Researcher: The surface this nanobody covers, on a DUF4440 domain-containing protein, spans helices, strands and loops.

The target sequence is MTSTLLDIARQEIVELHEFFVRWFVDDGSPAPDFSRFEKAMAADMTMIPPEGVILDRAAVVEHVRSARGKVAGDFSITIEDVWSAYEDQNSILACYVEVQWRNGQWSRRRSSVLLSKNSSAPLGIEWRHLHETWLQAPNASQAV

The starting nanobody is EVQLVESGGGLVQAGGSLRLSCVASGITLDGNLLAWYRQPPGNERDWVATIVLSVTDEADSVKGRFTVSRDNAKNTLYLQMNSLEPEDTATYYCWDYFGGIWGQGTLVTVSS

This is the structural model for those sequences.
């Protein structure tokens, strides 16, 4: 079966979030290669996290670089509901849900990502713009 | 072991100023996405301001009055609040994205 652009995009989204879990948590295993993340970011990429600030590539890359080992080991990410909102020969606007388990609580964000073909990227596809919004933000004020 | 501790809240007259601090321990704040949120009495927690590296943004309701900043040497996040209004009354929380944690909060009461 021939892989569609959506199939490649799903694989990239999943693999990059597997990288994030291995990168953010230092459980004594060898760190994954940071270049897997860095080479996937387009030269002109931008990102809007749920907090609404606009980050350019340099900010995104340094933000992730500084995160090595900063998350406790009870941490996981699951990617759900990947679908295509638009695609052409070279690009896909993919939408998905990111579910995190962290510090004993769930959070969920809906993401829209513009991914474009680039043969120099790890899976031949690079991240150009990511916009995230909360479906369920982390809750720190929850009483017993 | 990661902790965020807010301080600097209190009772202030409308038009007054306060500076809130959030001191981190067990994690380095440099490079982190940090934010201030507030929870008015009986209401949901609302976003106030975010800082990542040198990039900042503030909610429309506080823009021009509140300024977020950080001092990496002191591992501290700040919120400078000017021209306070009674509607700014809330418990203010700091948030560290990588730690995935909130502080315990500091109460700001603005009297008319």
């Amino acid at each position: 079966m021939t892989s569609t652009l959506l199939d490649i995009a799903r694989q990239e989204i999943v693999e990059l979030h597997e990288f994030f879990v291995r990168w953010f948590v230092d459980d004594g295993s060898p760190a994954p290669d940071f270049s897997r993340f860095e080479k996937a970011m387009a030269a002109d990429m931008t990102m809007i996290p749920p907090e609404g600030v606009i980050l350019d590539r340099a900010a995104v890359v340094e933000h992730v670089r500084s995160a090595r080992g900063k998350v406790a080991g009870d941490f996981s990410i699951t990617i759900e509901d990947v679908w295509s909102a638009y695609e052409d020969q070279n690009s896909i606007l993919a939408c998905y849900v990111e579910v995190q388990w962290r510090n004993g609580q769930w959070s969920r964000r809906r993401s829209s990502v513009l991914l474009s073909k680039n043969s120099s990227a790890p899976l031949g596809i690079e991240w150009r713009h990511l916009h995230e919004t909360w479906l369920q933000a982390p809750n720190a004020s929850q009483a017993v | 072991e990661v902790q965020l501790v807010e301080s600097g809240g209190g009772l202030v007259q409308a038009g007054g100023s306060l500076r809130l601090s959030c001191v981190a321990s067990g994690i380095t704040l440099d490079g982190n996405l940090l934010a201030w949120y507030r929870q008015p009495p009986g209401n949901e927690r609302d976003w106030v301001a975010t800082i990542v590296l040198s990039v900042t943004d503030e909610a429309d309701s506080v823009k021009g009055r509140f300024t977020v900043s950080r001092d990496n040497a002191k591992n501290t996040l700040y919120l400078q609040m000017n021209s306070l209004e009674p509607e700014d009354t809330a418990t203010y929380y700091c948030w560290d994205y990588f730690g995935g944690i909130w502080g315990q909060g500091t109460l700001v009461t603005v009297s008319s």

Modeller: Every structure and binding effect here is inferred by computation, not observed. Numbering is sequential along each chain, with no antibody scheme. Initially, CDR1 meets target His63 and Lys70, CDR2 covers target Val53 and Ala59, and CDR3 reaches target Phe24, Arg102 and Arg109. Each step is compared with the baseline, the best design so far.

Researcher: What affinity change is expected for Gly99Asn?

Modeller: A decrease. This CDR3 glycine hydrogen-bonds through its backbone to target Asn103. The variant cannot be placed reliably, so the cause is unclear.

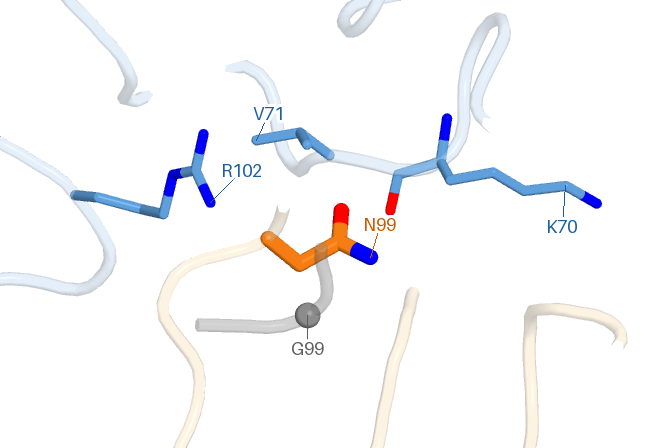
Gly99Asn, with the old residue gray, the new side chain orange, and target Lys70, Val71 and Arg102 blue. Only one of the repeated predictions is pictured each time, with dashes for its possible hydrogen bonds; only those that persist from model to model count as bonds in the text.

Researcher: Claim: Gly31Gln is predicted to bind better than the baseline. Agree or disagree?

Modeller: Disagree; it is predicted to bind worse. This CDR1 glycine's backbone bonds to target His63. Glutamine leaves the pose uncertain, perhaps because that close approach tolerates side chains poorly.

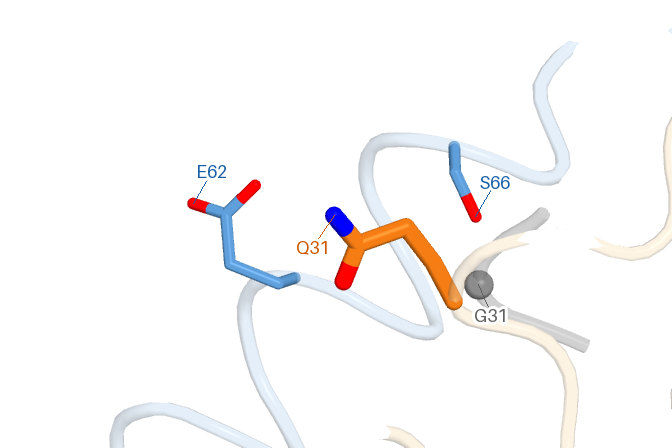
Gly31Gln beside target Glu62 and Ser66.

Researcher: Your verdict on Thr28Asn + Gly31Ala + Leu53Met: help, hindrance or neither?

Modeller: A predicted hindrance. In the baseline, CDR1's Thr28 and Gly31 make backbone bonds to target Lys70 and His63, while CDR2's Leu53 rests against target Ala59 and Glu62. No dependable pose emerges, and no single replacement can be blamed.

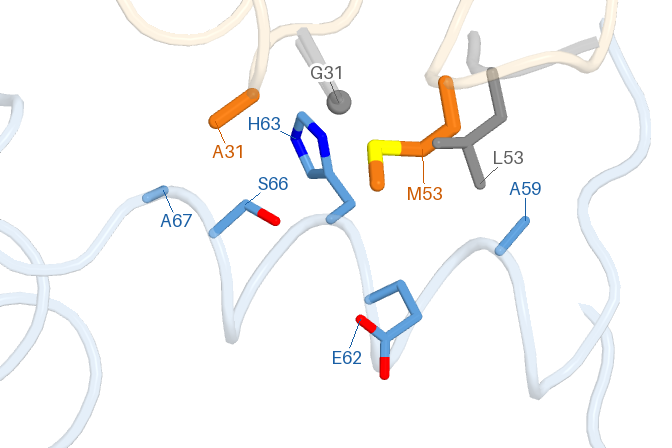
Gly31Ala + Leu53Met near target Ala59, Glu62 and His63.

Researcher: How is affinity expected to change with Asn32Leu?

Modeller: Hardly at all, so the baseline stays. This CDR1 position trades a hydrogen bond to target Lys70 for nonpolar contact with target Ser66 and Ala67. Binder Tyr37 gains a bond to target Glu51, while binder Asp30 loses one to target Lys70. The changes may cancel.

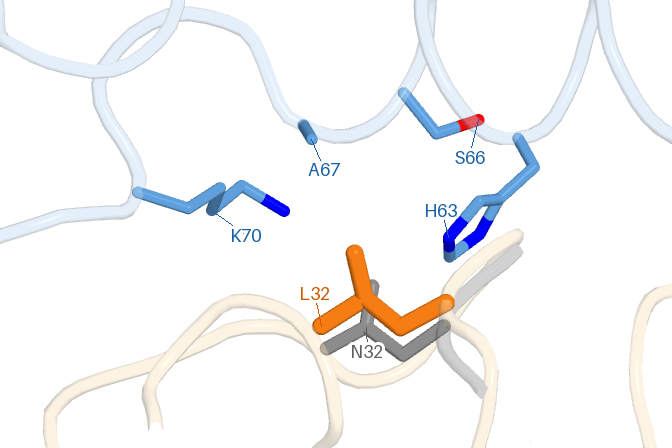
Asn32Leu with target Ser66, Ala67 and Lys70.

Researcher: Claim: Gly31Asn + Asp57His + Phe98Glu improves predicted binding. Agreed?

Modeller: No; it comes out far worse, with no trustworthy pose. CDR2's Asp57 only grazes target Gly52, but Gly31 bonds to target His63, and CDR3's Phe98 nestles among target Phe24, His63, Ala67 and Lys70. Burying a charge there is plausibly costly, though that replacement is not isolated.

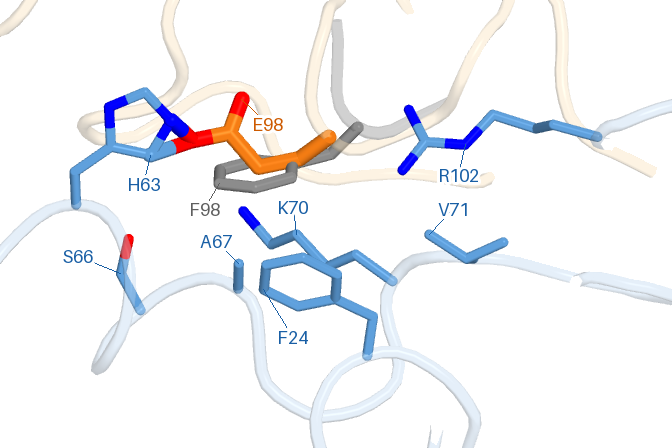
Phe98Glu among target Phe24, His63, Ala67 and Lys70.

Researcher: Does Phe98Leu help, hinder or do neither?

Modeller: It helps predicted binding and enters the baseline. Leucine keeps the backbone bond to target Arg102 and the contacts with target Phe24, Ala67 and Lys70, exchanging target His63 for Val71. A branched hydrophobic side chain may fit this pocket better than a flat ring. Binder Tyr97 also gains a bond to target Glu132.

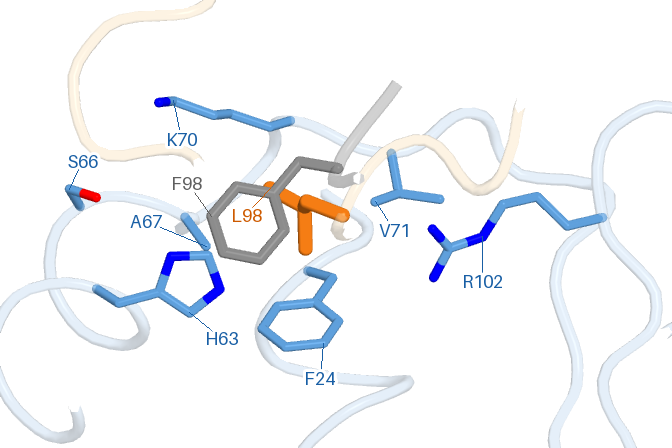
Phe98Leu among target Phe24, Ala67, Lys70 and Val71.

Researcher: What is the expected affinity change for Gly31Ser?

Modeller: A decrease. Serine hydrogen-bonds to target Ser66, but the backbone bond to target His63 disappears, as does binder Asp30's to target Lys70. Even a small side chain seems to disturb CDR1.

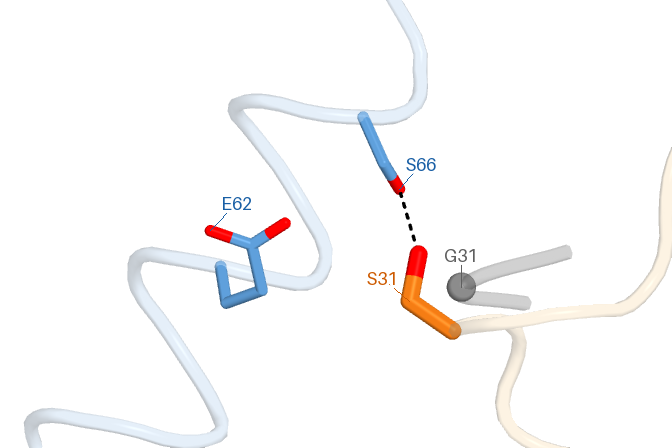
Gly31Ser beside target Glu62 and Ser66.

Researcher: Claim: Leu33Ser + Tyr97Arg + Gly100Leu is modelled as a better binder. Agree?

Modeller: Disagree; it is modelled as much worse, and its placement is unresolved. CDR1's Leu33 lies against target Pro49 and Glu51. In CDR3, Tyr97 bonds to target Arg109 and Glu132, while Gly100 hardly reaches the target. Serine may sacrifice packing, and arginine may repel target Arg109.

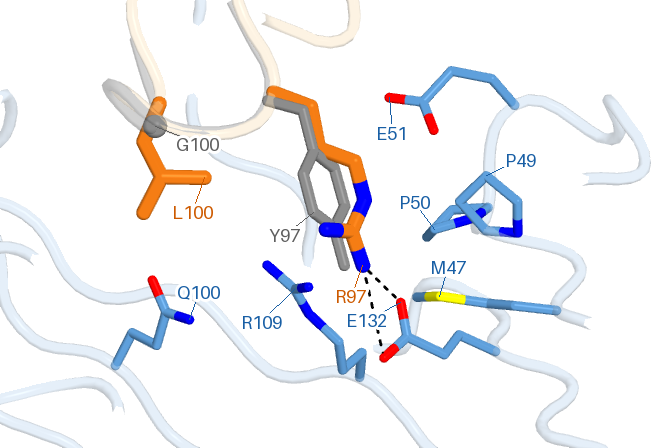
Tyr97Arg + Gly100Leu with target Glu51, Arg109 and Glu132.

Researcher: What is your verdict on Asn32His + Trp95Arg + Gly100Tyr?

Modeller: A large predicted hindrance. Baseline Asn32 bonds to target Lys70, and CDR3's Trp95 bonds to target Glu51 while leaning on target Trp134 and Pro138. Losing that broad ring could matter, but with combined replacements and a doubtful pose, this is conjecture.

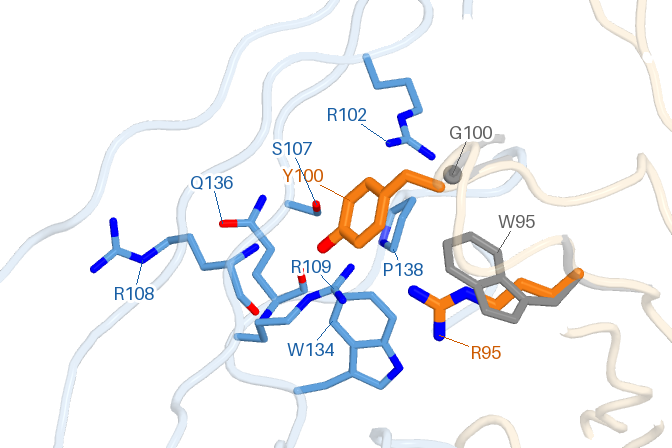
Trp95Arg + Gly100Tyr, laid onto the earlier design's pose, near target Arg109, Trp134 and Pro138.

Researcher: What affinity change is expected from Asp30Thr + Tyr97Met + Leu98His?

Modeller: A large decrease, without a reliable pose. CDR1's Asp30 holds target Lys70 through its backbone. Methionine lacks tyrosine's hydrogen-bonding hydroxyl, and histidine brings polarity into the pocket by target Phe24. Any of these replacements might contribute.

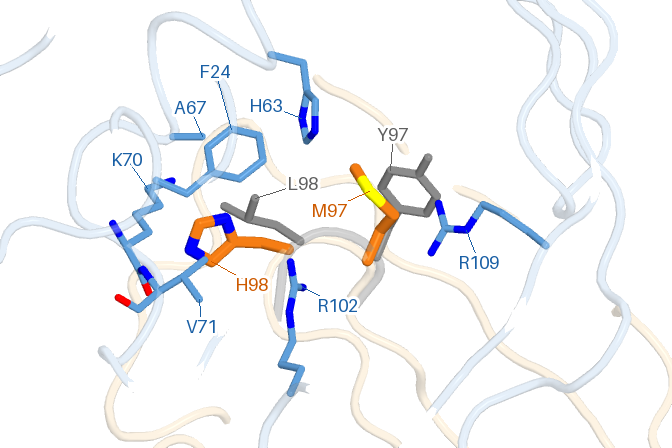
Tyr97Met + Leu98His, laid onto the earlier design's pose, near target Phe24, Val71 and Arg109.

Researcher: Claim: Tyr97Ser beats the baseline in predicted binding. Agree or disagree?

Modeller: Agree, by a wide margin, and it is carried forward. Serine gives up the bonds to target Arg109 and Glu132 but keeps the backbone bond to target Arg102. Binder Thr50 gains a bond to target Glu51's backbone, and binder Val52 meets target His63. Removing the bulky ring may let the nanobody settle better.

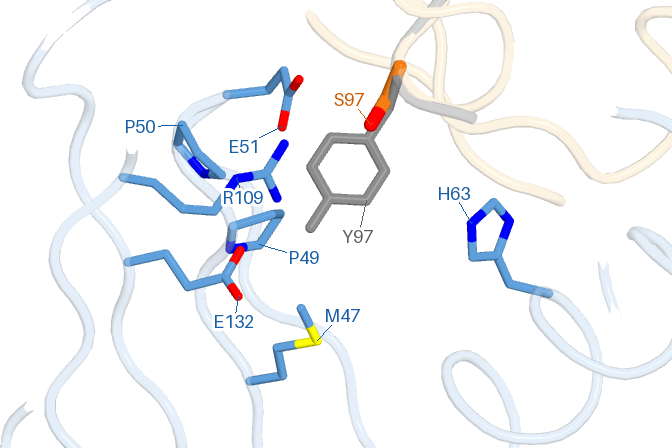
Tyr97Ser with target Glu51, Arg109 and Glu132.

Researcher: Is Gly100Glu a help, a hindrance or neither?

Modeller: A predicted hindrance. Where glycine only brushes the surface, glutamate forms a salt bridge with target Arg109, bonds to target Gln105 and Ser107, and lies against target Arg102 and Pro138. These attractive contacts do not explain the result.

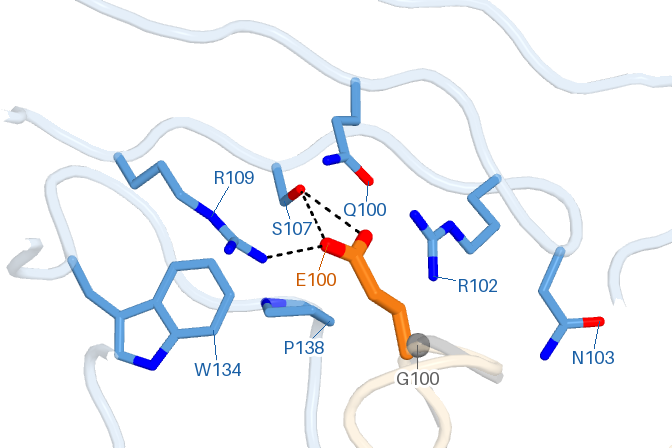
Gly100Glu among target Arg102, Ser107, Arg109 and Pro138.

Researcher: How is affinity expected to change with Thr28Asp + Asp30Ser + Leu53Ala?

Modeller: It decreases. Both CDR1 positions keep their backbone bonds to target Lys70, but threonine's side-chain bond to it goes. Alanine still touches target Ala59 and Glu62, while binder Thr50 loses its bond to target Glu51. The lost bonds or alanine's smaller surface could be responsible.

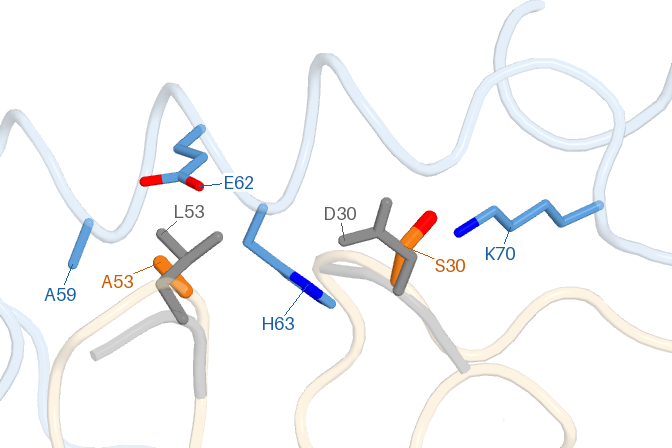
Asp30Ser + Leu53Ala near target Ala59, Glu62 and Lys70.

Researcher: Claim: Asn32Trp + Thr50Lys + Asp57His improves computed binding. Agreed?

Modeller: No; computed binding is far worse, and the pose is unsettled. Baseline Asn32 bonds to target Lys70, and CDR2's Thr50 fits against target Glu51 and Val53, whereas Asp57 is peripheral. Tryptophan and lysine may be too large for their sites.

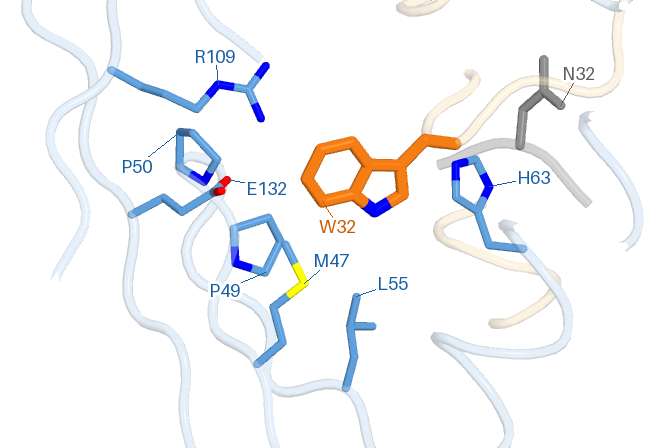
Asn32Trp with target Pro49, Leu55 and His63.

Researcher: Your verdict on Ile27Pro + Asp57Leu + Leu98Glu?

Modeller: A large predicted hindrance, with no credible placement. CDR1's Ile27 rests on target Lys70, and proline could distort that loop. Glutamate would also put charge where leucine meets target Phe24 and Val71. Neither effect can be separated from the replacement at binder position 57.

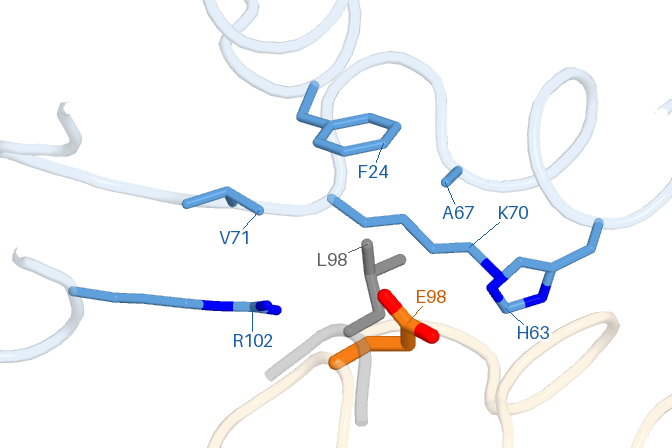
Leu98Glu among target Phe24, Ala67 and Val71.

Researcher: What is the expected affinity change for Glu58Tyr + Gly99Asn + Gly100Glu?

Modeller: An increase, so all three join the baseline. Binder Asn99 bonds to target Lys70's backbone, replacing glycine's bond to target Asn103. Binder Glu100 forms salt bridges with target Arg102 and Arg109 and bonds to target Ser107. Binder Ser97 switches its bond from target Arg102 to Glu51. Position 58, in CDR2, has no steady contact before or after. Each glycine replacement alone lowers predicted binding on its own baseline, so they may cooperate, though Tyr58 could also contribute.

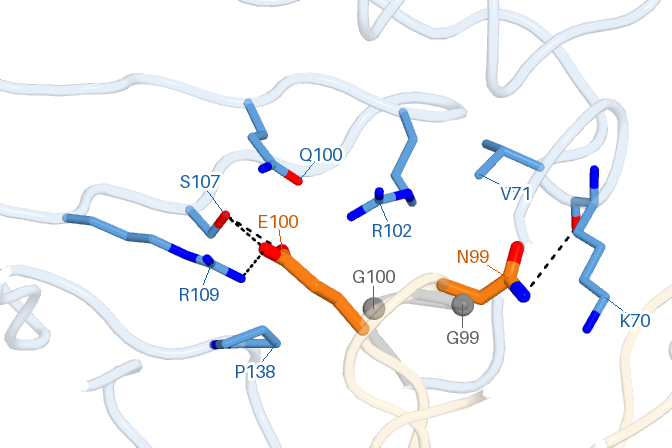
Gly99Asn + Gly100Glu with target Lys70, Arg102, Ser107 and Arg109.

Researcher: Claim: Ile27Glu + Ser97Lys + Glu100Asp is predicted to bind better. Agree or disagree?

Modeller: Disagree; the prediction is far worse, with the pose in doubt. Glutamate removes isoleucine's nonpolar surface beside target Lys70, lysine may crowd serine's site, and the shorter aspartate may struggle to reach both target arginines. Their separate effects are unknown.

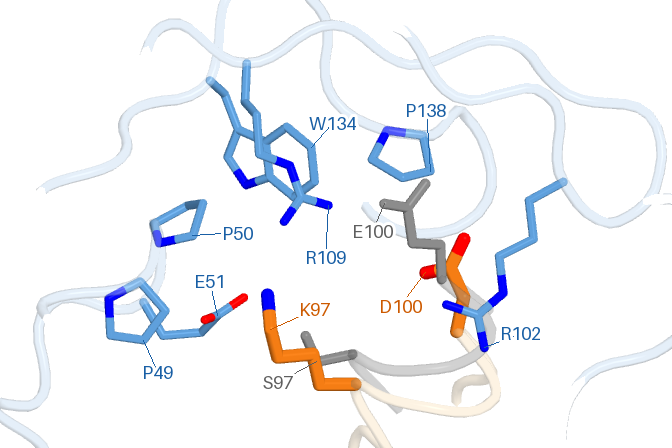
Ser97Lys + Glu100Asp near target Glu51, Arg102 and Arg109.

Researcher: Which design is best overall?

Modeller: The one carrying Glu58Tyr + Tyr97Ser + Phe98Leu + Gly99Asn + Gly100Glu. It is predicted to bind far better than the start, with a confidently modelled interface.

Its sequence is EVQLVESGGGLVQAGGSLRLSCVASGITLDGNLLAWYRQPPGNERDWVATIVLSVTDYADSVKGRFTVSRDNAKNTLYLQMNSLEPEDTATYYCWDSLNEIWGQGTLVTVSS

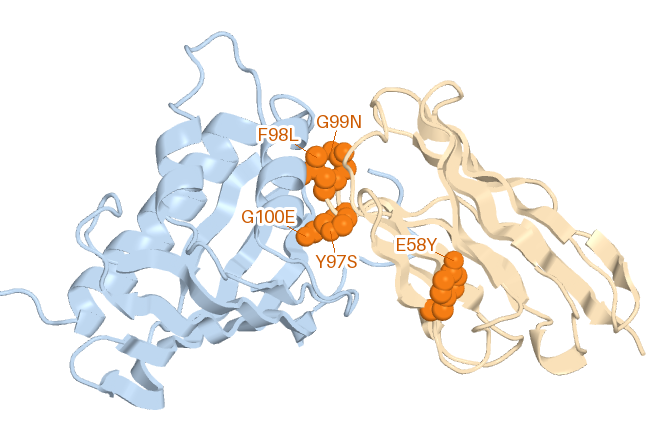
The whole final complex, with the target pale blue, the binder pale orange, and side chains that differ from the start as orange spheres.

Researcher: What does this target want from a binder?

Modeller: The predictions favor a CDR3 with small, polar serine at 97 and hydrophobic leucine at 98, facing target Phe24, Ala67 and Val71. Single replacements support both. Binder Asn99 and Glu100, the latter pairing with target Arg102 and Arg109, are favored only in combination, alongside binder Tyr58.

Around them, the favored design keeps Trp95 against target Trp134 and Pro138, Gly31 at target His63, and CDR1 hydrogen bonds to target Lys70, with binder Leu33, Thr50 and Leu53 supplying packing.

The predictions argue against adding a side chain at binder position 31. Less certainly, because the replacements come in groups, they disfavor polar or charged residues at 98 and long side chains at 97. Fit appears to matter more here than extra hydrogen bonds.